# Nanobody mutations against a DUF6894 domain-containing protein

The target is a DUF6894 domain-containing protein from Sphingomonadales.

Target sequence: MPHFHFHVSNGTGETRDEEGVDLPDLDAAHARALSGIRSILREELGRGVLDFGGMIRITDPQGRLVREVPFDSAVEVRRSGRPR

Starting nanobody, numbered sequentially rather than by an antibody scheme: QLQLVESGGGLVQAGGSLRLSCTASGRTDFMGWFRQGPGKEREFVASILVALSIKYYADSVKGRFTISRDNAKNTLYLQMNSLKSEDTAVYYCAKLPNIRINPSEYLNSPDNVWGKGTRVTVSS

Structure prediction before any mutation:
């Protein structure tokens, strides 16, 4: 199985995933990144904060970038109730 | 609400190993271990973001300690190897705020949920 690292980037730095995880393919890695972002956003929303700043950078074991997954790509924000 | 119960502390000789456990009553995604040595302030040891399995360690324990999670048992572990007398402390499990990069802020957050602690004594 290919090995992927999921580094979490924001406006003040990067939280590095030193160990990584084996996943079948890049689609599985992307799905894991989306799940991770939603978990992070859910915890922050519990404190009344919704911050879409940042991304997950998926890399191979050599640190080469495979995909960037922006936090705002993990959710759909809906707004309703427009003024007349 | 969320309850955290540590176990596995004890007396061990320097160079030895111990594994601490923390069982959570509910799912939480960002957890960590802290410790307070005799006459010292509580300090960060290790943390894990469970959803991505991202682990972060204090420099003083890197390469010697390993944090992990058994999701089926809802249990957080701290494997402590090559123990030193300086590792003597009460070890606390905690639910952490989802702060992405500042481990130093974890200690003072009002949103933390703390376990009661388990004592580790390393004899030389």
């Amino acid at each position: 199985m290919p090995h992927f690292h999921f580094h979490v980037s924001n406006g003040t730095g990067e939280t590095r995933d030193e160990e990584g995880v084996d996943l079948p393919d890049l689609d599985a890695a992307h799905a894991r990144a989306l799940s991770g972002i939603r978990s992070i956003l859910r915890e922050e929303l519990g404190r009344g904060v919704l911050d879409f700043g940042g991304m997950i950078r998926i890399t191979d074991p050599q640190g080469r970038l495979v995909r960037e997954v922006p936090f705002d790509s993990a959710v759909e924000v809906r707004r309703s109730g427009r003024p007349r | 609400q969320l309850q955290l119960v540590e176990s596995g502390g004890g007396l061990v000789q320097a160079g030895g190993s111990l594994r601490l456990s923390c069982t959570a009553s509910g799912r939480t995604d960002f957890m960590g271990w802290f410790r307070q040595g005799p006459g010292k302030e509580r300090e960060f040891v290790a943390s894990i973001l469970v959803a991505l399995s991202i682990k972060y360690y204090a420099d003083s324990v890197k390469g010697r300690f390993t944090i992990s999670r058994d999701n089926a048992k809802n249990t957080l572990y701290l494997q402590m190897n090559s123990l030193k007398s300086e590792d003597t402390a009460v070890y606390y499990c905690a639910k952490l705020p989802n702060i992405r990069i500042n481990p130093s802020e974890y200690l003072n957050s009002p949103d933390n949920v703390w376990g009661k602690g388990t004592r580790v004594t390393v004899s030389s």

Every structure and binding outcome described here comes from computational prediction, not from measurement.

## D29L, L49D and I54F

How does the starting nanobody respond to D29L, L49D and I54F?

Prediction: The mutant ranks far worse. In the starting design, binder D29 hydrogen-bonds to target S39, while binder L49 and I54 rest against target I40 and D17, respectively. The mutant cannot be placed reliably on the target. A charge beside nonpolar I40 is one plausible cause, but any of the three mutations could contribute.

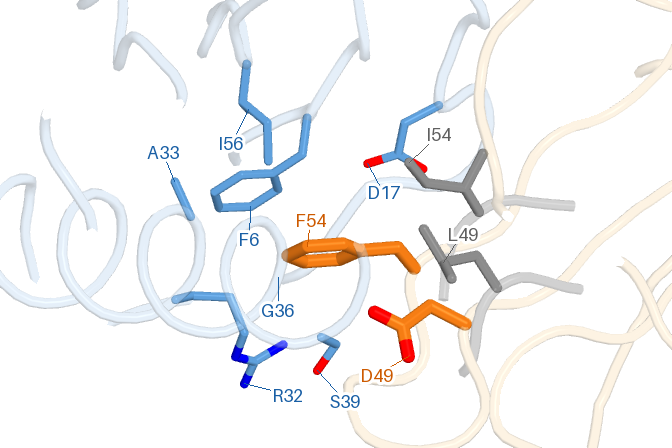
I54F and L49D, with old side chains in gray, new ones in orange, and target residues including D17, G36 and S39 in blue. Dashes in these pictures mark polar contacts in a single prediction; some don't hold up in repeat predictions, and the text doesn't count them.

## L52S and N98Y

What do L52S and N98Y do to the starting design?

Prediction: They are predicted to diminish binding sharply. Binder L52 lies against target F6, R32 and G36, with a backbone hydrogen bond to R32, and binder N98 touches target E44. No dependable binding arrangement remains after mutation. Small, polar serine probably cannot replace leucine's packing, although the bulky tyrosine may also interfere.

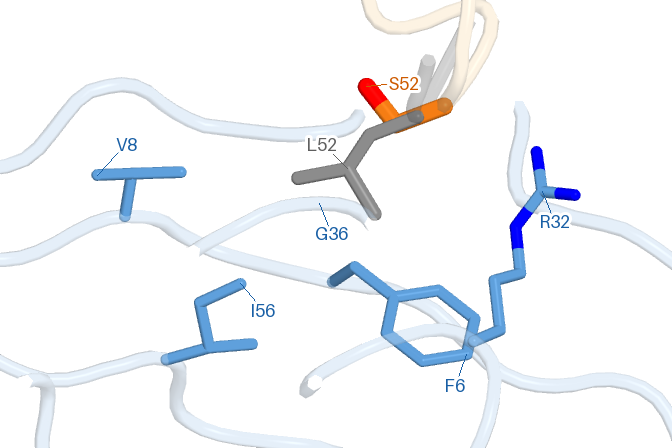
L52S overlaid on the earlier design's pose, near target F6, R32 and G36.

## A51L and L52D

What happens when the binder takes A51L and L52D?

Prediction: The predicted effect is negative. Binder A51, which only grazes target R32, G36 and S39, grows larger, and the leucine against target F6 becomes an acid. The mutant's position on the target is uncertain. A leucine one place earlier in the chain does not appear to compensate for losing L52.

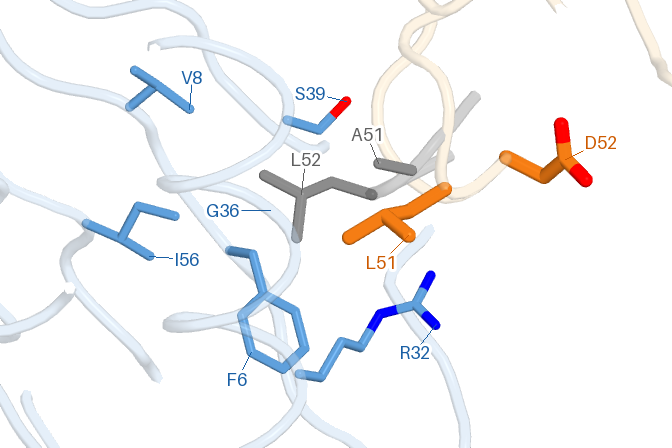
L52D and A51L superimposed on the earlier pose, with target F6, R32, G36 and S39.

## D29A and L49F

How does a mutant with D29A and L49F compare?

Prediction: It ranks far worse, so the starting sequence remains the best design so far. Alanine lacks the group that binder D29 uses to hydrogen-bond to target S39, and phenylalanine enlarges the side chain facing target I40. The ring may fit poorly despite being hydrophobic, but there is no reliable model of the complex to confirm this.

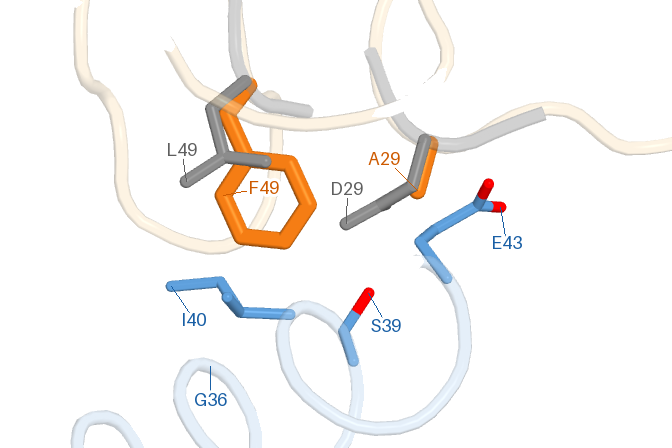
D29A and L49F placed on the earlier pose, beside target S39, I40 and E43.

## I99F, I101S and S109N

What is the effect of combining I99F, I101S and S109N?

Prediction: The combination is predicted to boost binding, and all three mutations are carried forward. Binder I99 has no consistent contact, whereas F99 packs against target T15 and makes backbone hydrogen bonds to target T12 and T15. Binder I101 rests on target G13, while S101 hydrogen-bonds to the backbone of target E14. Position 109 has no lasting contact either way.

Elsewhere, binder F30 gains packing against target E43, and binder Y56 bonds to the backbone of target R16. This target loop seems to suit partners that satisfy its backbone polar groups, though no single mutation can take the credit.

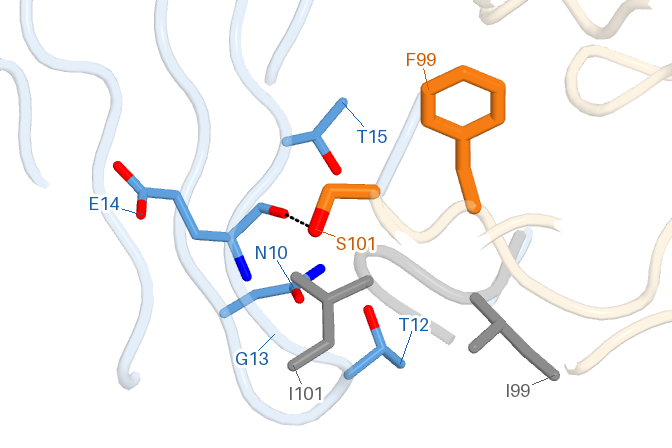
I99F and I101S alongside target N10, T12, G13, E14 and T15.

## A51K, P97I and N98D

How do A51K, P97I and N98D affect the best design so far?

Prediction: They are predicted to be strongly deleterious. Binder K51, like alanine, only brushes the target helix. Binder P97's backbone hydrogen bond to target R47 gives way to packing by I97, and neither N98 nor D98 holds a contact here.

Binder D29 also shifts, gaining packing on target S39 and a salt bridge to target R42. It loses its packing and backbone hydrogen bond with target E43, yet sits near that residue's like charge. The lost bonds and repulsion may outweigh the gains.

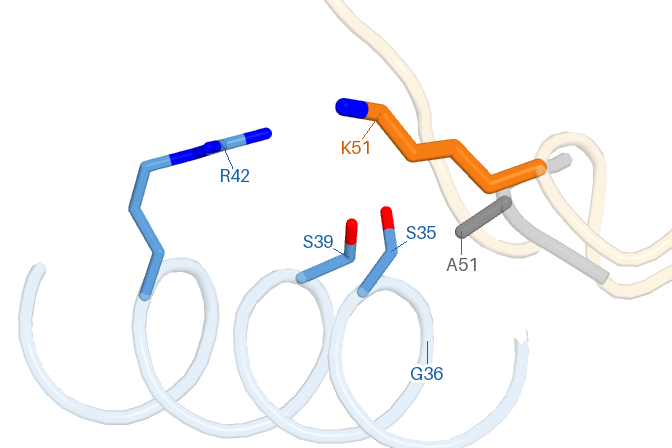
A51K next to target S35, G36, S39 and R42.

## R27G, S53A and K55V

Where does a mutant carrying R27G, S53A and K55V rank?

Prediction: It ranks worse than the best design so far. Binder R27 packs against target R42 despite their shared positive charge, and glycine gives up that contact. Binder position 53 skims target R32 as either residue, while V55 packs against target E19, which K55 hardly reaches in this design. Lost packing at position 27, or glycine's flexibility, may cost more than removing the repulsion saves.

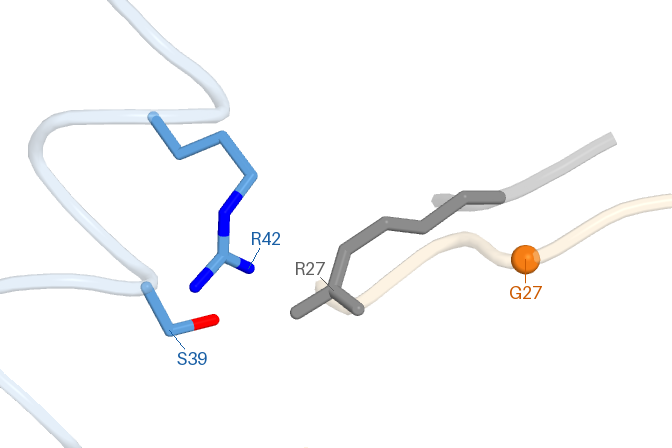
R27G with target S39 and R42.

## R27G and F99L

What if R27G is paired with F99L?

Prediction: The pair is predicted to diminish binding. Binder G27 loses the packing against target R42 and only grazes target E43. Binder L99 keeps a faint contact with target T15, without F99's packing or its backbone hydrogen bonds to target T12 and T15. The aromatic ring may help seat the binder loop, but its effect cannot be separated from that of R27G.

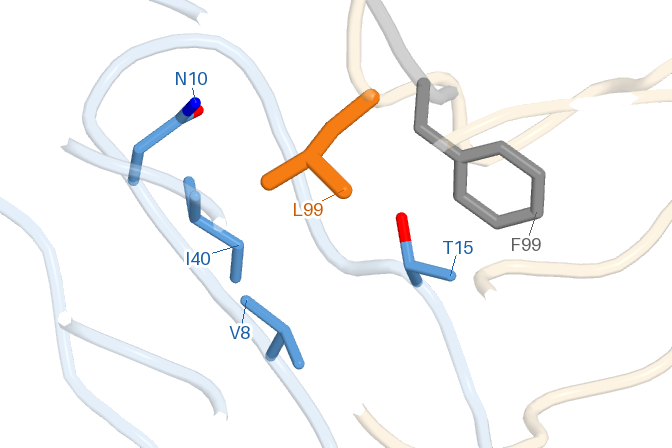
F99L among target V8, N10, T15 and I40.

## D29A and E105L

What follows from replacing two binder acids through D29A and E105L?

Prediction: The predicted effect is positive, and this mutant becomes the best design so far. Binder A29 keeps the packing against target E43, although D29's hydrogen bonds with target S39 and E43 disappear. Neither E105 nor L105 makes a persistent contact.

The contacts alone do not explain the gain, but shedding negative charge may help near acidic target residues such as E43. The result also casts suspicion on L49F in the earlier D29A mutant, though the backgrounds differ.

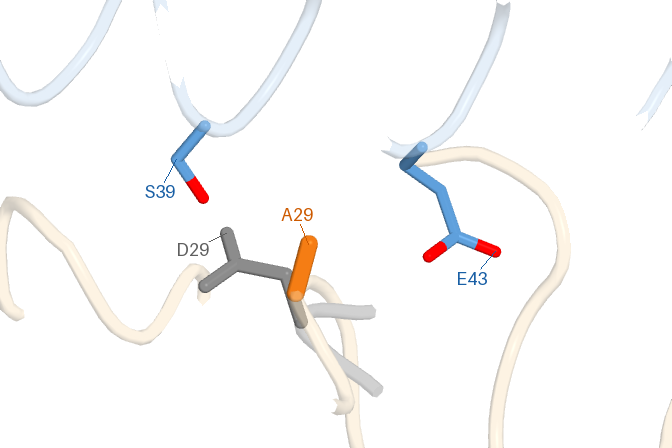
D29A beside target S39 and E43.

## R100N and S101I

How does the binder fare with R100N and S101I?

Prediction: This mutant ranks worse. Binder R100 packs against target T12, whereas the shorter N100 only skims T12 and T15. Binder S101 lightly touches target E14 in this design, and I101 makes similarly faint contact with E14 and T15. The likeliest cost is the loss of arginine's reach, with little in return from isoleucine.

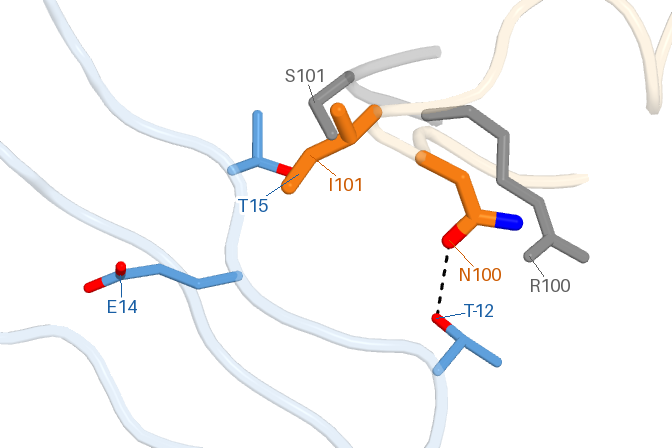
S101I and R100N near target T12, E14 and T15.

## F30M and N98V

What do F30M and N98V change?

Prediction: Their predicted effect is negative. Binder F30 lies against target I40 and E43, but M30 merely brushes target T15 and E43. Binder V98 trades N98's packing on target T12 for packing on I40 and a backbone hydrogen bond to T15. Binder A29 also gains a backbone hydrogen bond to target E43, and binder F99 reaches target V8. These additions may not make up for losing the broad, rigid ring.

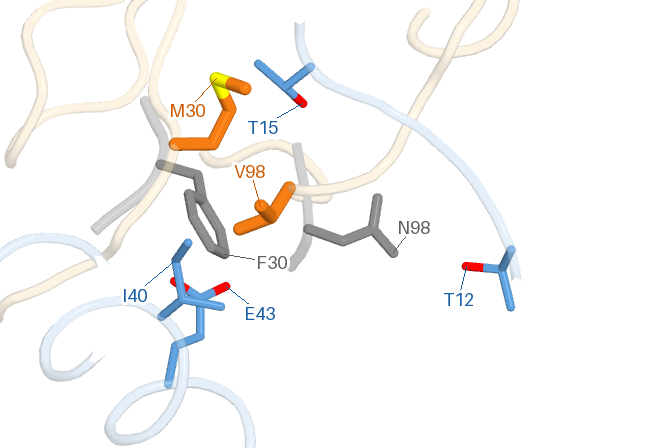
F30M and N98V with target T12, T15, I40 and E43.

## I54H and K55M

How do the neighboring mutations I54H and K55M affect binding?

Prediction: They are predicted to diminish it greatly. In the best design so far, binder I54 packs against target T15 and D17, and binder K55 forms a salt bridge with target E19. The mutant has no trustworthy placement. Histidine is more polar than isoleucine and methionine has no charge, so both interactions plausibly suffer.

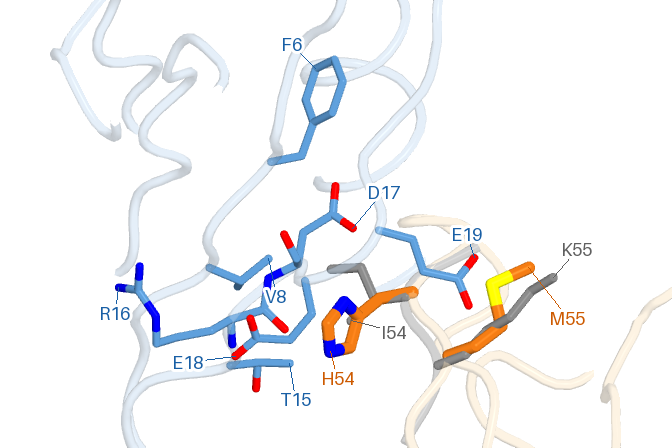
I54H and K55M overlaid on the earlier pose, near target T15, D17 and E19.

## L52E and K95V

What is expected of L52E together with K95V?

Prediction: The predicted effect is strongly negative. Glutamate puts a charge where binder L52 meets target F6, R32 and G36, and valine cannot form binder K95's salt bridge with target E43. The modelled complex is too uncertain to show new contacts, but removing a hydrophobic contact and a charge pair together could explain the result.

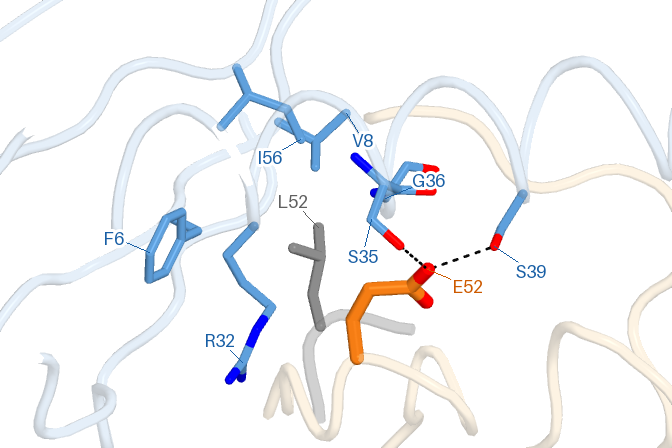
L52E among target residues including F6, V8, R32 and G36.

## F30Y, L52G and Y56S

Where do F30Y, L52G and Y56S leave the design?

Prediction: It ranks far worse. Glycine removes the binder L52 side chain from target F6, R32 and G36. Serine shortens binder Y56, which rests on target T15 and bonds to the backbone of target R16, and tyrosine adds a hydroxyl to the ring facing target I40 and E43. No clear binding mode emerges, perhaps because so much packing surface is gone.

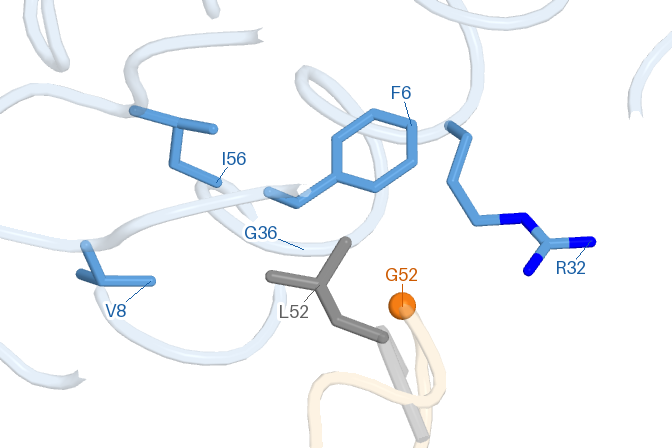
L52G with target F6, V8, R32, G36 and I56.

## R27N and A29L

What comes of introducing R27N and A29L?

Prediction: The pair is predicted to be highly deleterious. Binder N27 loses R27's contact with target R42. Binder L29 spreads over target S39, I40 and E43, where alanine touches only E43, but binder F30 loses its packing against I40 and E43. The larger side chain appears to gain its contacts at its neighbor's expense.

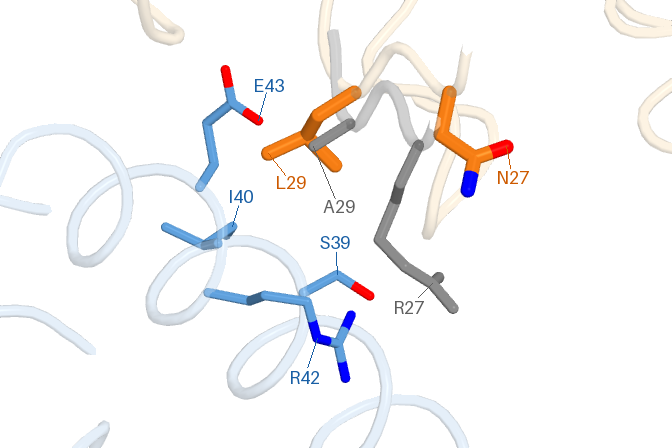
A29L and R27N beside target S39, I40, R42 and E43.

## L49H and K55R

How does a mutant with L49H and K55R measure up?

Prediction: It ranks worse. Binder L49 packs against target I40, while H49 only grazes target G36 and I40. Binder R55 keeps the salt bridge with target E19 and adds packing there. Binder L52 gains contact with target I56 but loses its backbone hydrogen bond to target R32. Since the charge pair survives, poorer packing at position 49 is the more likely cause.

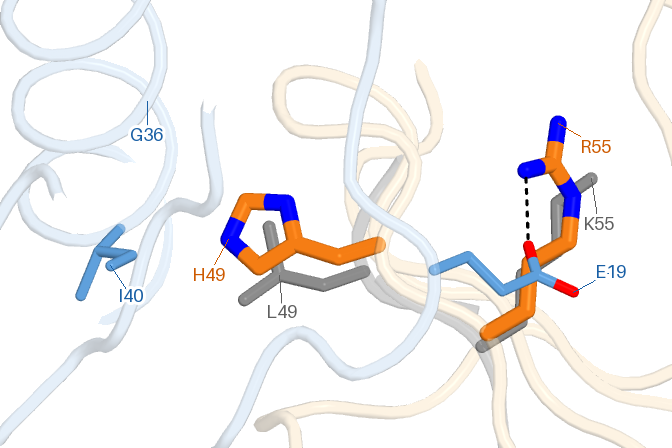
K55R and L49H with target E19, G36 and I40.

## A51V and N98Y

What happens when A51V and N98Y enlarge two binder side chains?

Prediction: The change is predicted to be deleterious. Binder V51 packs against target S35, G36 and S39, which alanine only brushes, but Y98 loses N98's contact with target T12. Although binder F99 reaches target V8, binder L52 leaves target F6, and binder I54 and Y56 leave target T15. Added bulk may nudge the nanobody away from these contacts.

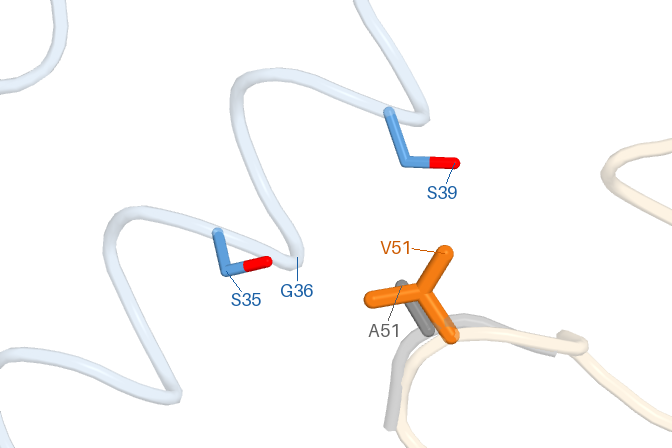
A51V facing target S35, G36 and S39.

## I54L and L96F

What effect do I54L and L96F have?

Prediction: They are predicted to be beneficial, and both are kept. Binder L54 retains I54's packing against target T15 and D17 and adds target V8. Binder position 96 just grazes target E43 as either residue. Binder F99 gains packing on target V8 and a backbone hydrogen bond to target N10, and binder S101 gains a backbone hydrogen bond to target T12, while binder Y56 loses its bond to target R16. Leucine's branching may fit better here, though F96 could contribute indirectly.

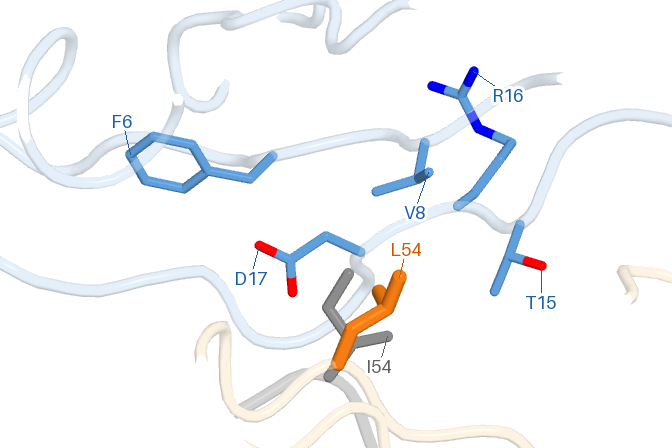
I54L near target F6, V8, T15, R16 and D17.

## The resulting design and the target's preferences

The best design overall carries D29A, I54L, L96F, I99F, I101S, E105L and S109N. It ranks far better than the start, and its interface is predicted with confidence.

Final sequence: QLQLVESGGGLVQAGGSLRLSCTASGRTAFMGWFRQGPGKEREFVASILVALSLKYYADSVKGRFTISRDNAKNTLYLQMNSLKSEDTAVYYCAKFPNFRSNPSLYLNNPDNVWGKGTRVTVSS

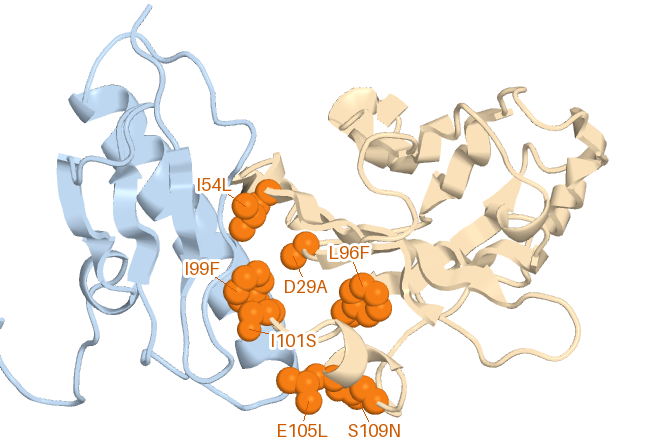
The whole final complex, with the target pale blue, the binder pale orange and side chains that differ from the start as orange spheres.

Because every mutant combines several mutations, preferences at single positions are inferences. The predictions favor a set of aliphatic binder side chains: L49 against target I40, L52 against target F6, R32 and G36, and L54 against target V8, T15 and D17. Binder K55 and K95 add salt bridges to target E19 and E43, respectively.

Along the target loop from N10 to T15, the predictions favor an aromatic F99, a long R100 and a small, hydrogen-bonding S101 on the binder, whose L105 also rests on target T12 in the final model. Facing the target helix, they favor alanine at binder positions 29 and 51, and keeping binder F30 and R27, despite the latter's closeness to positively charged target R42.

They disfavor shrinking or charging binder L52, placing polar or aromatic residues at binder positions 49 and 54, replacing K55 or K95, and adding bulk that gains local contacts while displacing its neighbors.